# Edits to a minibinder against a gammaproteobacterial response regulator

The target was a response regulator from Gammaproteobacteria, possibly a single domain of it: MTKTPKRLRTDQILIKLLHDHSKVPFSNTSIRDRYLLALSEAERPDPSQLRKHIYKELLRLESANVIERYAGTTGRGCKFIFRSEHDDVSLEGKPSPFEMESERSESSMDVETQRALKDELSNRKVELVASIGEAEEYQRLNNKYPALRSVVKTQYFESRERSTKLLGQLRAVESILISIGSPT

Starting minibinder: MLSLPELVLQALKVFLRFADPEDREFLRSFYRDFRNNPDYDNFDDAFQRFYREYLRRLRRRRR

Folding the sequences together gives this model.
């Protein structure tokens, strides 16, 4: 009597890549390169982090006899091949740890990155306040000294444009902080 | 193109979203008073008081 195959939860991107590489030997590096192409630019992790994740998943698959080392290769440059006949194991896709999801943005954002974004917010606040102060000073001088009007007019509008740009930058950082669930 | 008072009002709304707790009442009070001034006649004086105080607060908190 055959038993129901045991489910092995595996990175869903990796499952697709394994099926695409059916009967073709692959390395950690070749799979990593294709994995990166499946991720958007914003999702791409540090290359070292991705290599570790893929290697860990590959070892798990090897332990379950889903892949095997090709031609007895070992070490960093070893190659694997996907065994299409893994009777005791069924691969069940799980979300990639690098794909963006709402819950992932809640819990996985690096504390250093959140601190850096709050520093960006603080710096943009100072810059915006200073730039608005510059525009106000040009307006004050224009009102006090009509003879300066032609000289000050350009500077006034440039400082107002700079202030508008800084406001947009500040809104962008704020939007990111809201998206990652940072405390307000 | 936003006028300078309108730019200040928009900036205050953004500042309030992520304000430090001790700045919130200062910002909220200034926003309320500034928005409710129908003429903006004293914009220069009001902004100078806000500018001086808020910039002092921001510099103190950069640590």
């Amino acid at each position: 009597m055959t038993k129901t195959p045991k489910r092995l939860r595996t990175d869903q991107i990796l499952i697709k890549l394994l099926h695409d590489h059916s009967k073709v030997p692959f390395s950690n590096t070749s799979i990593r390169d294709r994995y990166l192409l499946a991720l958007s630019e914003a999702e791409r992790p540090d290359p070292s982090q991705l290599r570790k994740h893929i290697y860990k998943e590959l070892l798990r698959l090897e332990s379950a006899n889903v892949i095997e080392r090709y031609a007895g290769t070992t070490g960093r440059g070893c190659k694997f091949i996907f065994r299409s006949e893994h009777d005791d194991v069924s691969l069940e896709g799980k979300p990639s740890p690098f794909e963006m999801e709402s819950e992932r943005s809640e819990s996985s954002m690096d504390v250093e990155t959140q601190r850096a974004l709050k520093d960006e917010l603080s710096n943009r606040k100072v810059e915006l306040v200073a730039s608005i102060g510059e525009a106000e000073e040009y307006q004050r001088l224009n009102n006090k000294y009509p003879a300066l009007r032609s000289v000050v007019k350009t500077q006034y509008f440039e400082s107002r444009e700079r202030s508008t740009k800084l406001l947009g930058q500040l809104r962008a950082v704020e939007s990111i902080l809201i998206s990652i669930g940072s405390p307000t | 193109m936003l006028s300078l008072p309108e730019l200040v009002l928009q900036a205050l709304k953004v500042f309030l979203r992520f304000a430090d707790p001790e700045d919130r009442e200062f910002l909220r009070s200034f926003y309320r008073d500034f928005r409710n001034n129908p003429d903006y006649d004293n914009f220069d004086d009001a902004f100078q008081r806000f500018y001086r105080e808020y910039l002092r607060r921001l510099r103190r908190r950069r640590r």

All structures and binding outcomes here were predicted by computer, not measured.

1. The combination V14→T, F47→Q and L58→S was predicted to diminish binding severely relative to the starting design. In that design, V14 on binder helix 1 lay against target L170. On helix 3, F47 covered target I132, G133 and E136, and L58 met target K125 and V126. Each edit put a polar group where a hydrophobic one had packed, and the variant could not be placed reliably on the target. Loss of nonpolar contact was the likely cause, although no single edit could be blamed. The starting design remained the current lead.

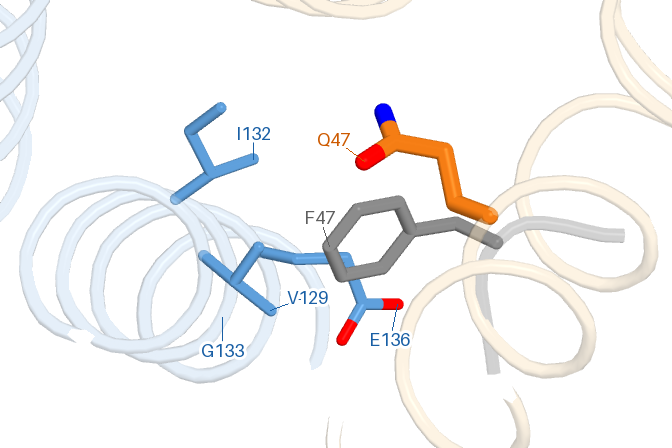
F47→Q, with the variant laid onto the earlier pose, showing the old side chain in gray, the new one in orange and target V129, I132, G133 and E136 in blue. Here and below, any dashes link polar atoms that lie close in one sampled model; the text counts only contacts that most of the models share.

2. With F18→H, computed binding stayed about level. F18, on binder helix 1, had touched target L121, E174, L177, I178 and T184. Histidine kept the contacts with L121 and E174 and the backbone hydrogen bond to target K125, and added a hydrogen bond to E174. The rest of the ring's packing was lost, as was that of binder L7 on target I132 and binder R17 on target E174. The new polar bond may have offset these losses. The edit was not kept.

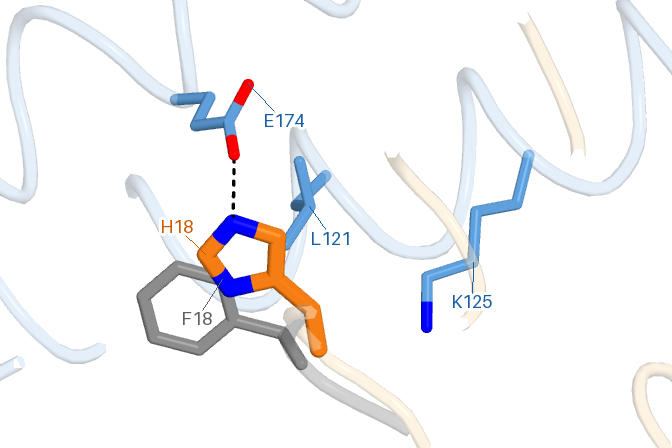
F18→H beside target L121, K125 and E174, with the old binder laid onto the new pose.

3. L4→P sent computed binding sharply down. Near the start of binder helix 1, L4 had rested on target A135 and E136, and with proline there no dependable bound arrangement emerged. Proline has less reach than leucine and restricts the backbone, so either lost packing or a reshaped first turn could have been responsible. The current lead kept its leucine.

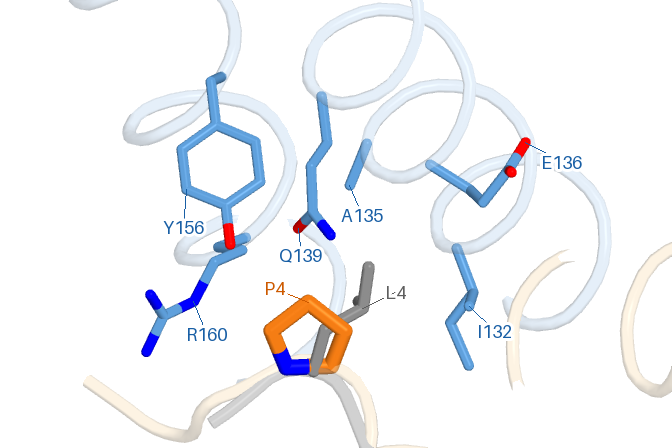
L4→P overlaid on the earlier pose, among target I132, A135, E136, Q139, Y156 and R160.

4. Pairing V14→I with Q48→R left predicted binding essentially unchanged. On binder helix 1, the larger isoleucine held on to target L170 and also reached R171 and E174. On helix 3, arginine replaced the glutamine's hydrogen bond to target E136 with salt bridges to E136 and E137, but brought its positive charge close to target R140. Binder M1 gained contact with target E161, while binder L7 and L58 lost their packing on target I132 and K125, respectively. Gains and costs appeared to cancel, and neither edit was carried forward.

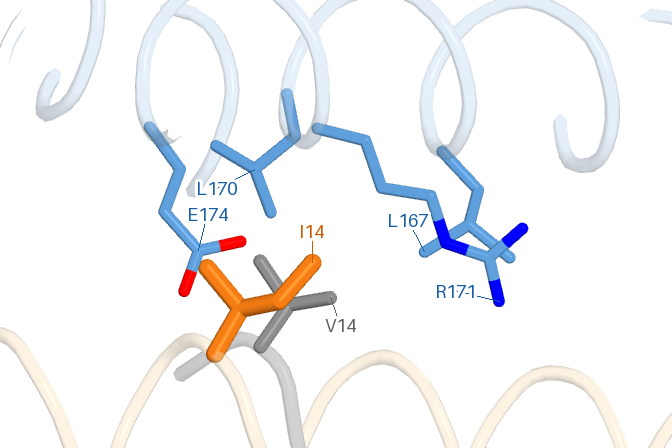
V14→I with target L167, L170, R171 and E174.

5. A large drop in computed binding followed L2→Y with F47→L. L2, in the binder's N-terminal loop, had made a backbone hydrogen bond to target R160, which a different side chain could in principle preserve. F47 had lain across the target helix at G133, where the absence of a side chain leaves room for a flat ring. Leucine may have filled that space poorly, but the variant had no trustworthy pose and the tyrosine could also have contributed. Both edits were dropped.

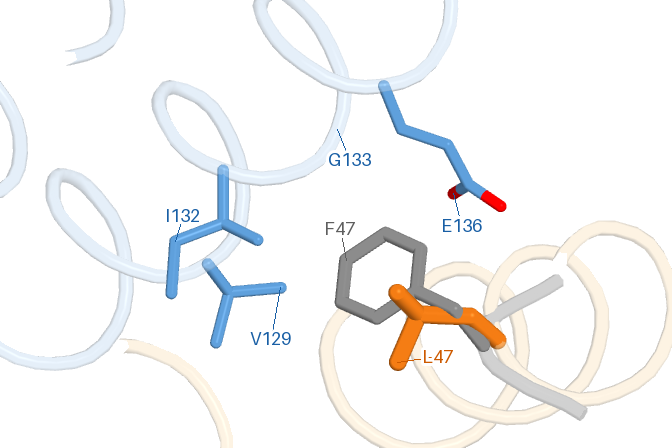
F47→L facing target V129, I132, G133 and E136.

6. F18→P and A19→V together were predicted to diminish binding greatly. The edits removed the ring that had packed among target L121, L177 and I178, and enlarged a binder loop residue that had only grazed target K125. No clear binding mode remained. Histidine had been tolerated at binder position 18, so phenylalanine itself seemed dispensable. Proline, which lacks a backbone amide hydrogen, may instead have distorted the end of helix 1, though the valine's share was unknown. The current lead stood.

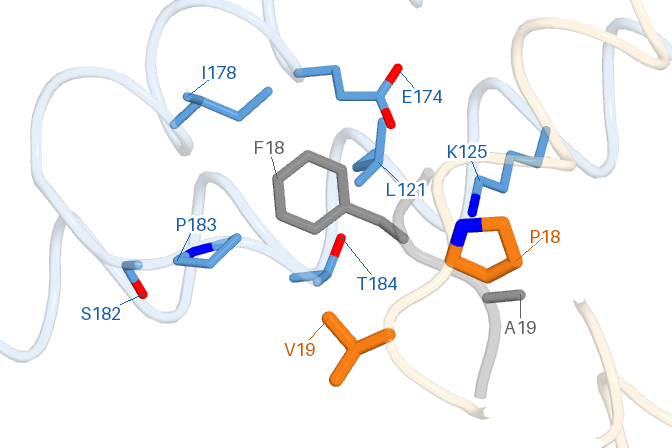
F18→P and A19→V near target L121, K125, E174, I178 and T184.

7. Computed binding fell steeply for the variant carrying L2→Y and L7→A. L7, on binder helix 1, had reached both I132 and S163 of the target, a span that alanine is probably too short to cover. The complex was too uncertain to show whether the backbone bond from binder position 2 to target R160 survived. Because variant 5 had also contained L2→Y, the tyrosine remained a competing explanation for both results. Neither edit was retained.

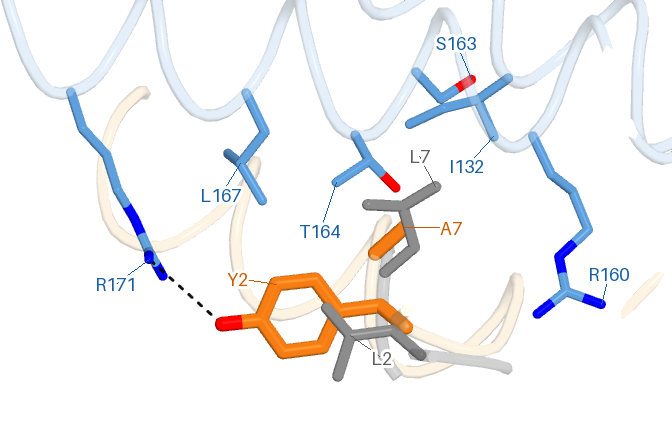
L7→A and L2→Y with target I132, R160, S163, T164, L167 and R171.

8. The next variant combined L4→Y, F15→M and Q48→R, and its computed binding was far below that of the current lead. On binder helix 1, a bulky tyrosine replaced the leucine at target A135 and E136. A flexible methionine replaced the ring that had touched target K125, L128, V129 and L170. The new contacts could not be read with confidence. Since Q48→R, beside target E136, had been tolerated in variant 4, suspicion fell mainly on the helix 1 edits, without distinguishing between them. The variant was set aside.

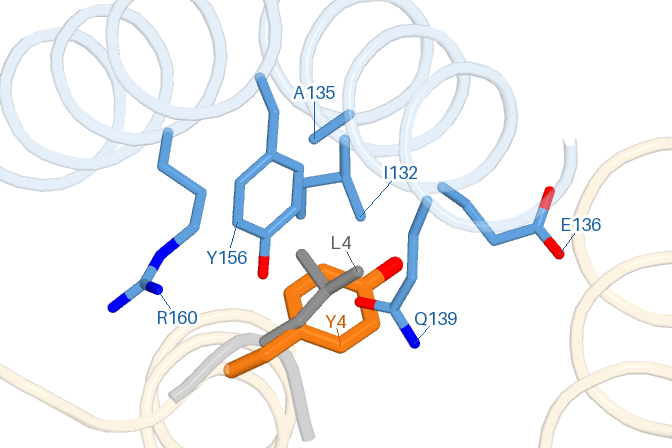
L4→Y superimposed on the earlier pose, with target I132, A135, E136, Q139, Y156 and R160.

9. Introducing L2→F, F47→Y and Y54→G was predicted to diminish binding by a wide margin. The hydroxyl added at binder position 47 may have been hard to accommodate against target I132, G133 and E136. Glycine at position 54 removed a ring from target V129 and could have loosened helix 3, as glycine favors helices poorly. The loop residue bonded to target R160 changed too. With no settled pose, these possibilities could not be separated, and the current lead was unchanged.

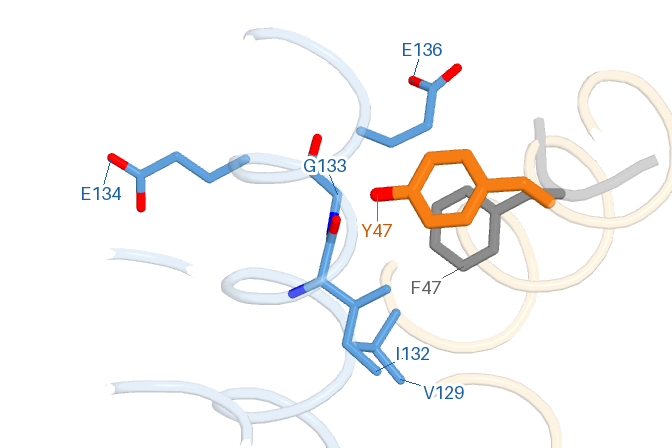
F47→Y placed on the earlier pose, opposite target V129, I132, G133, E134 and E136.

10. With L2→D and L7→N, computed binding went down drastically. Aspartate might have been expected to suit target R160, to which binder L2 had bonded through the backbone, but no reliable complex supported such a pairing. Asparagine put a polar amide where leucine had packed on target I132 and S163. Together with variant 7, this suggested a need for a leucine-like side chain at binder position 7, although position 2 had changed both times. The edits were discarded.

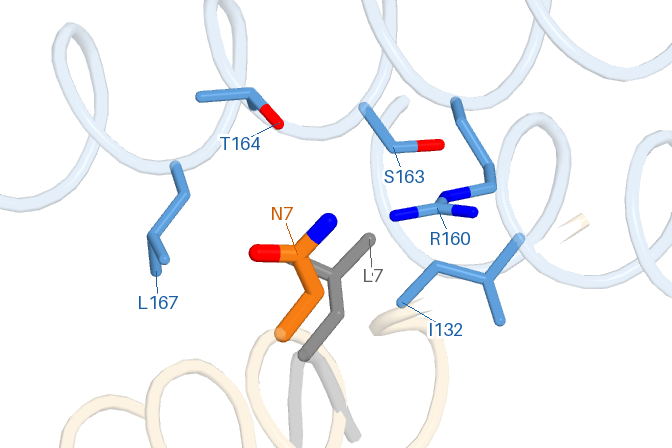
L7→N laid onto the earlier pose, with target I132, R160, S163, T164 and L167.

11. L7→Y, R17→T and F18→Y, all on binder helix 1, produced a major loss of predicted binding. Threonine could not replace the salt bridge from R17 to target E174. The tyrosines added bulk and hydroxyl groups where L7 had met target I132 and S163 and where F18 had met target L121, L177 and I178. Crowding and the lost charge pair were both plausible causes, but the variant's placement was too doubtful to tell. The starting design was still the current lead.

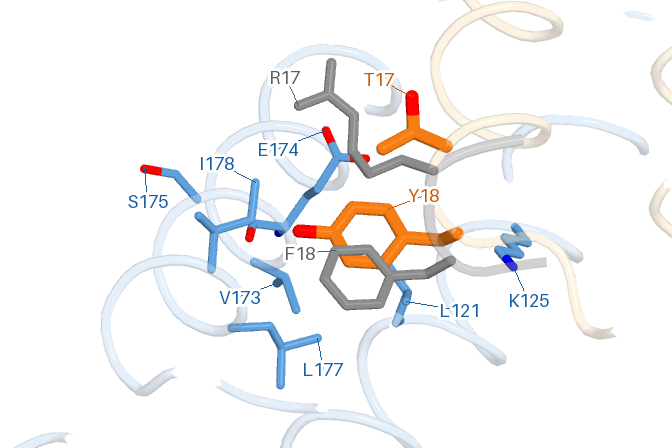
F18→Y and R17→T overlaid on the earlier pose, near target L121, K125, E174, L177 and I178.

12. The single edit F43→W was predicted to boost binding. On binder helix 3, F43 had scarcely reached target E136, whereas the larger indole packed against it. The neighboring binder residue D44 stopped packing on that glutamate, and binder V14 picked up contacts with target L167 and E174. An aromatic face is probably a better partner for the aliphatic part of a glutamate than another acidic residue is, and the closer fit of helix 1 may also have helped. This variant became the current lead.

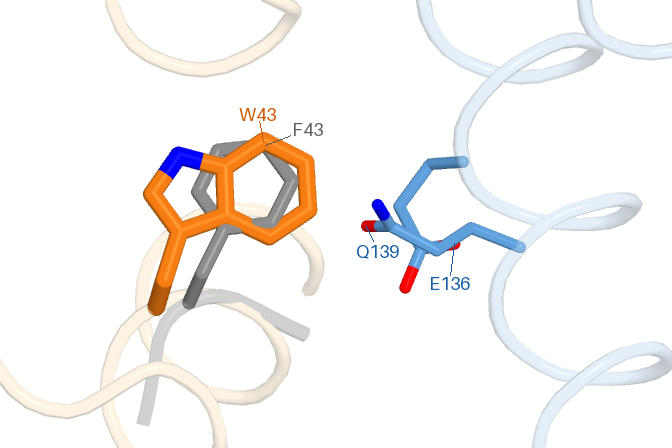
F43→W beside target E136 and Q139, with the old binder superimposed on the new pose.

13. Adding F15→I, F18→H and L55→F to the current lead moved computed binding up. On binder helix 1, isoleucine kept contact with target K125 but gave up L128, V129 and L170. H18 touched target L121, E174 and T184 and hydrogen-bonded to E174, losing the packing on L177 and I178 and the backbone bond to K125. On helix 3, F55 spread over target V126, V129 and A130, where leucine had met only V129. Binder L7 and Q10 gained packing on target T164 and L167, respectively, while binder V14 lost its recent gains and R17 no longer packed on target E174. As F18→H alone had been neutral earlier, the broader contact at position 55 was an appealing explanation, but no variant isolated it. All three edits were carried forward.

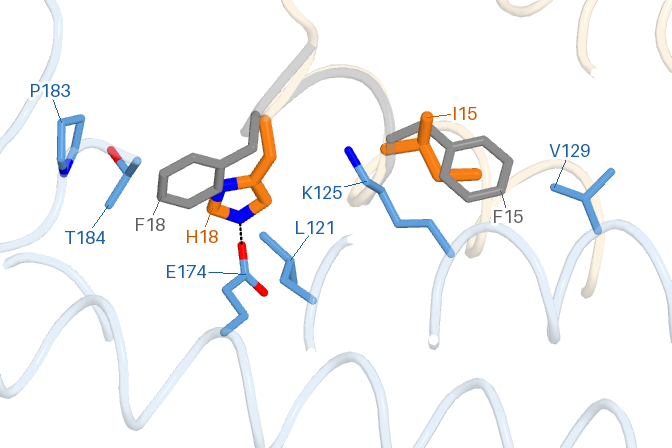
F18→H and F15→I with target L121, K125, V129, E174, P183 and T184, the old binder laid onto the new pose.

14. Y51→A was predicted to diminish binding heavily. In the middle of binder helix 3, the tyrosine had lain over target V129 and G133. Alanine only brushed V129, and binder L58, farther along the helix, lost its contact with target V126. Because target G133 offers no side chain, the binder probably has to supply the bulk that closes this gap, and a methyl group was apparently too little. The current lead retained Y51.

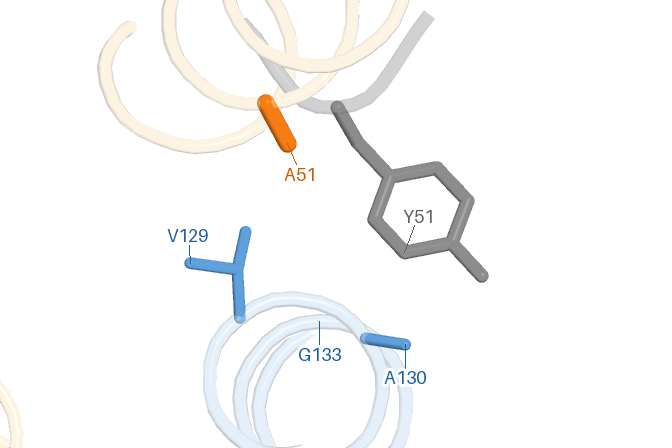
Y51→A across from target V129, A130 and G133.

15. Computed binding hardly moved with D44→S. On binder helix 3, the aspartate had sat near the like-charged target E136 while hydrogen-bonding to target Q139. Serine removed the charge and bonded to E136 instead. Relief of the repulsion may have been balanced by loss of the bond to Q139, or solvent may already have screened the charges. The edit was not adopted.

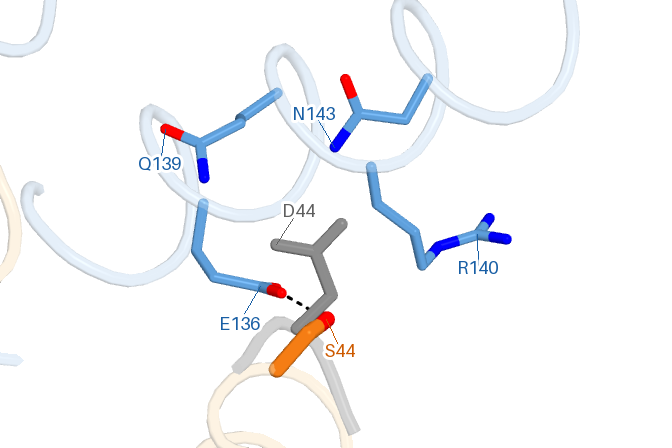
D44→S with target E136, Q139, R140 and N143.

16. For L2→P with K13→E, computed binding went up. In the binder's N-terminal loop, proline preserved the backbone hydrogen bond to target R160 and packed on target T164, which binder L7 relinquished. On helix 1, K13 had had no consistent partner, whereas glutamate hydrogen-bonded to S22 in a target loop. Binder L4 also gained contacts with target Q139, Y156 and R160. Proline may have stiffened the terminus in a shape that seated L4 more deeply, but its effect could not be separated from that of the glutamate. Both edits were kept.

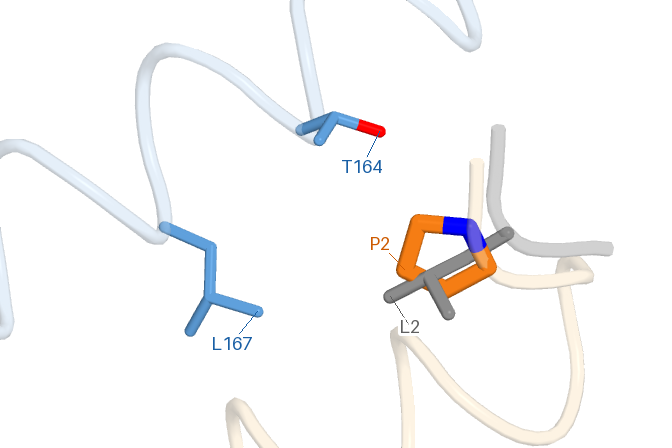
L2→P next to target T164 and L167.

Variant 16 was the best design overall, with predicted binding far above that of the start. It carried L2→P, K13→E, F15→I, F18→H, F43→W and L55→F.

Final minibinder: MPSLPELVLQALEVILRHADPEDREFLRSFYRDFRNNPDYDNWDDAFQRFYREYFRRLRRRRR

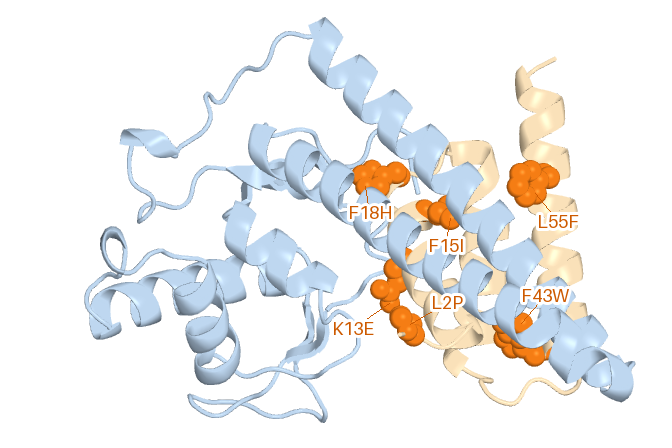
The whole final complex, with the target in pale blue, the binder in pale orange and the side chains that differ from the start as orange spheres.

Against this target, the predictions favored a row of aromatic side chains on binder helix 3. W43, F47, Y51, Y54 and F55 covered the target helix from V126 to E136, where the small A130 and G133 left room for rings. Single edits supported tryptophan at position 43 and a large side chain at 51, while the evidence for the others came from combined edits. On binder helix 1, the predictions favored leucine at 4, probably leucine at 7, and nonpolar residues at 14 and 15. Position 18 accepted phenylalanine or a histidine bonded to target E174, and proline at 2 was favored together with glutamate at 13.

Polar contacts surrounded this core in the final model: binder Q10 with target R171, binder R17 with target H19 and E174, and binder Q48 with target E136. On binder helix 2, R28, Y31 and R32 met the target loop containing S84, E85 and D87, although no edit tested them. Variants that changed the charge at binder position 44 or 48 brought no clear predicted gain.

The predictions argued against proline in helix 1 and against trimming Y51 to alanine. Less conclusively, they also argued against placing small or polar residues at the main hydrophobic contacts. Added bulk did not always help either, since variants with tyrosine at binder position 2, 4, 7, 18 or 47 all lost much of their computed binding, though always in company with other edits.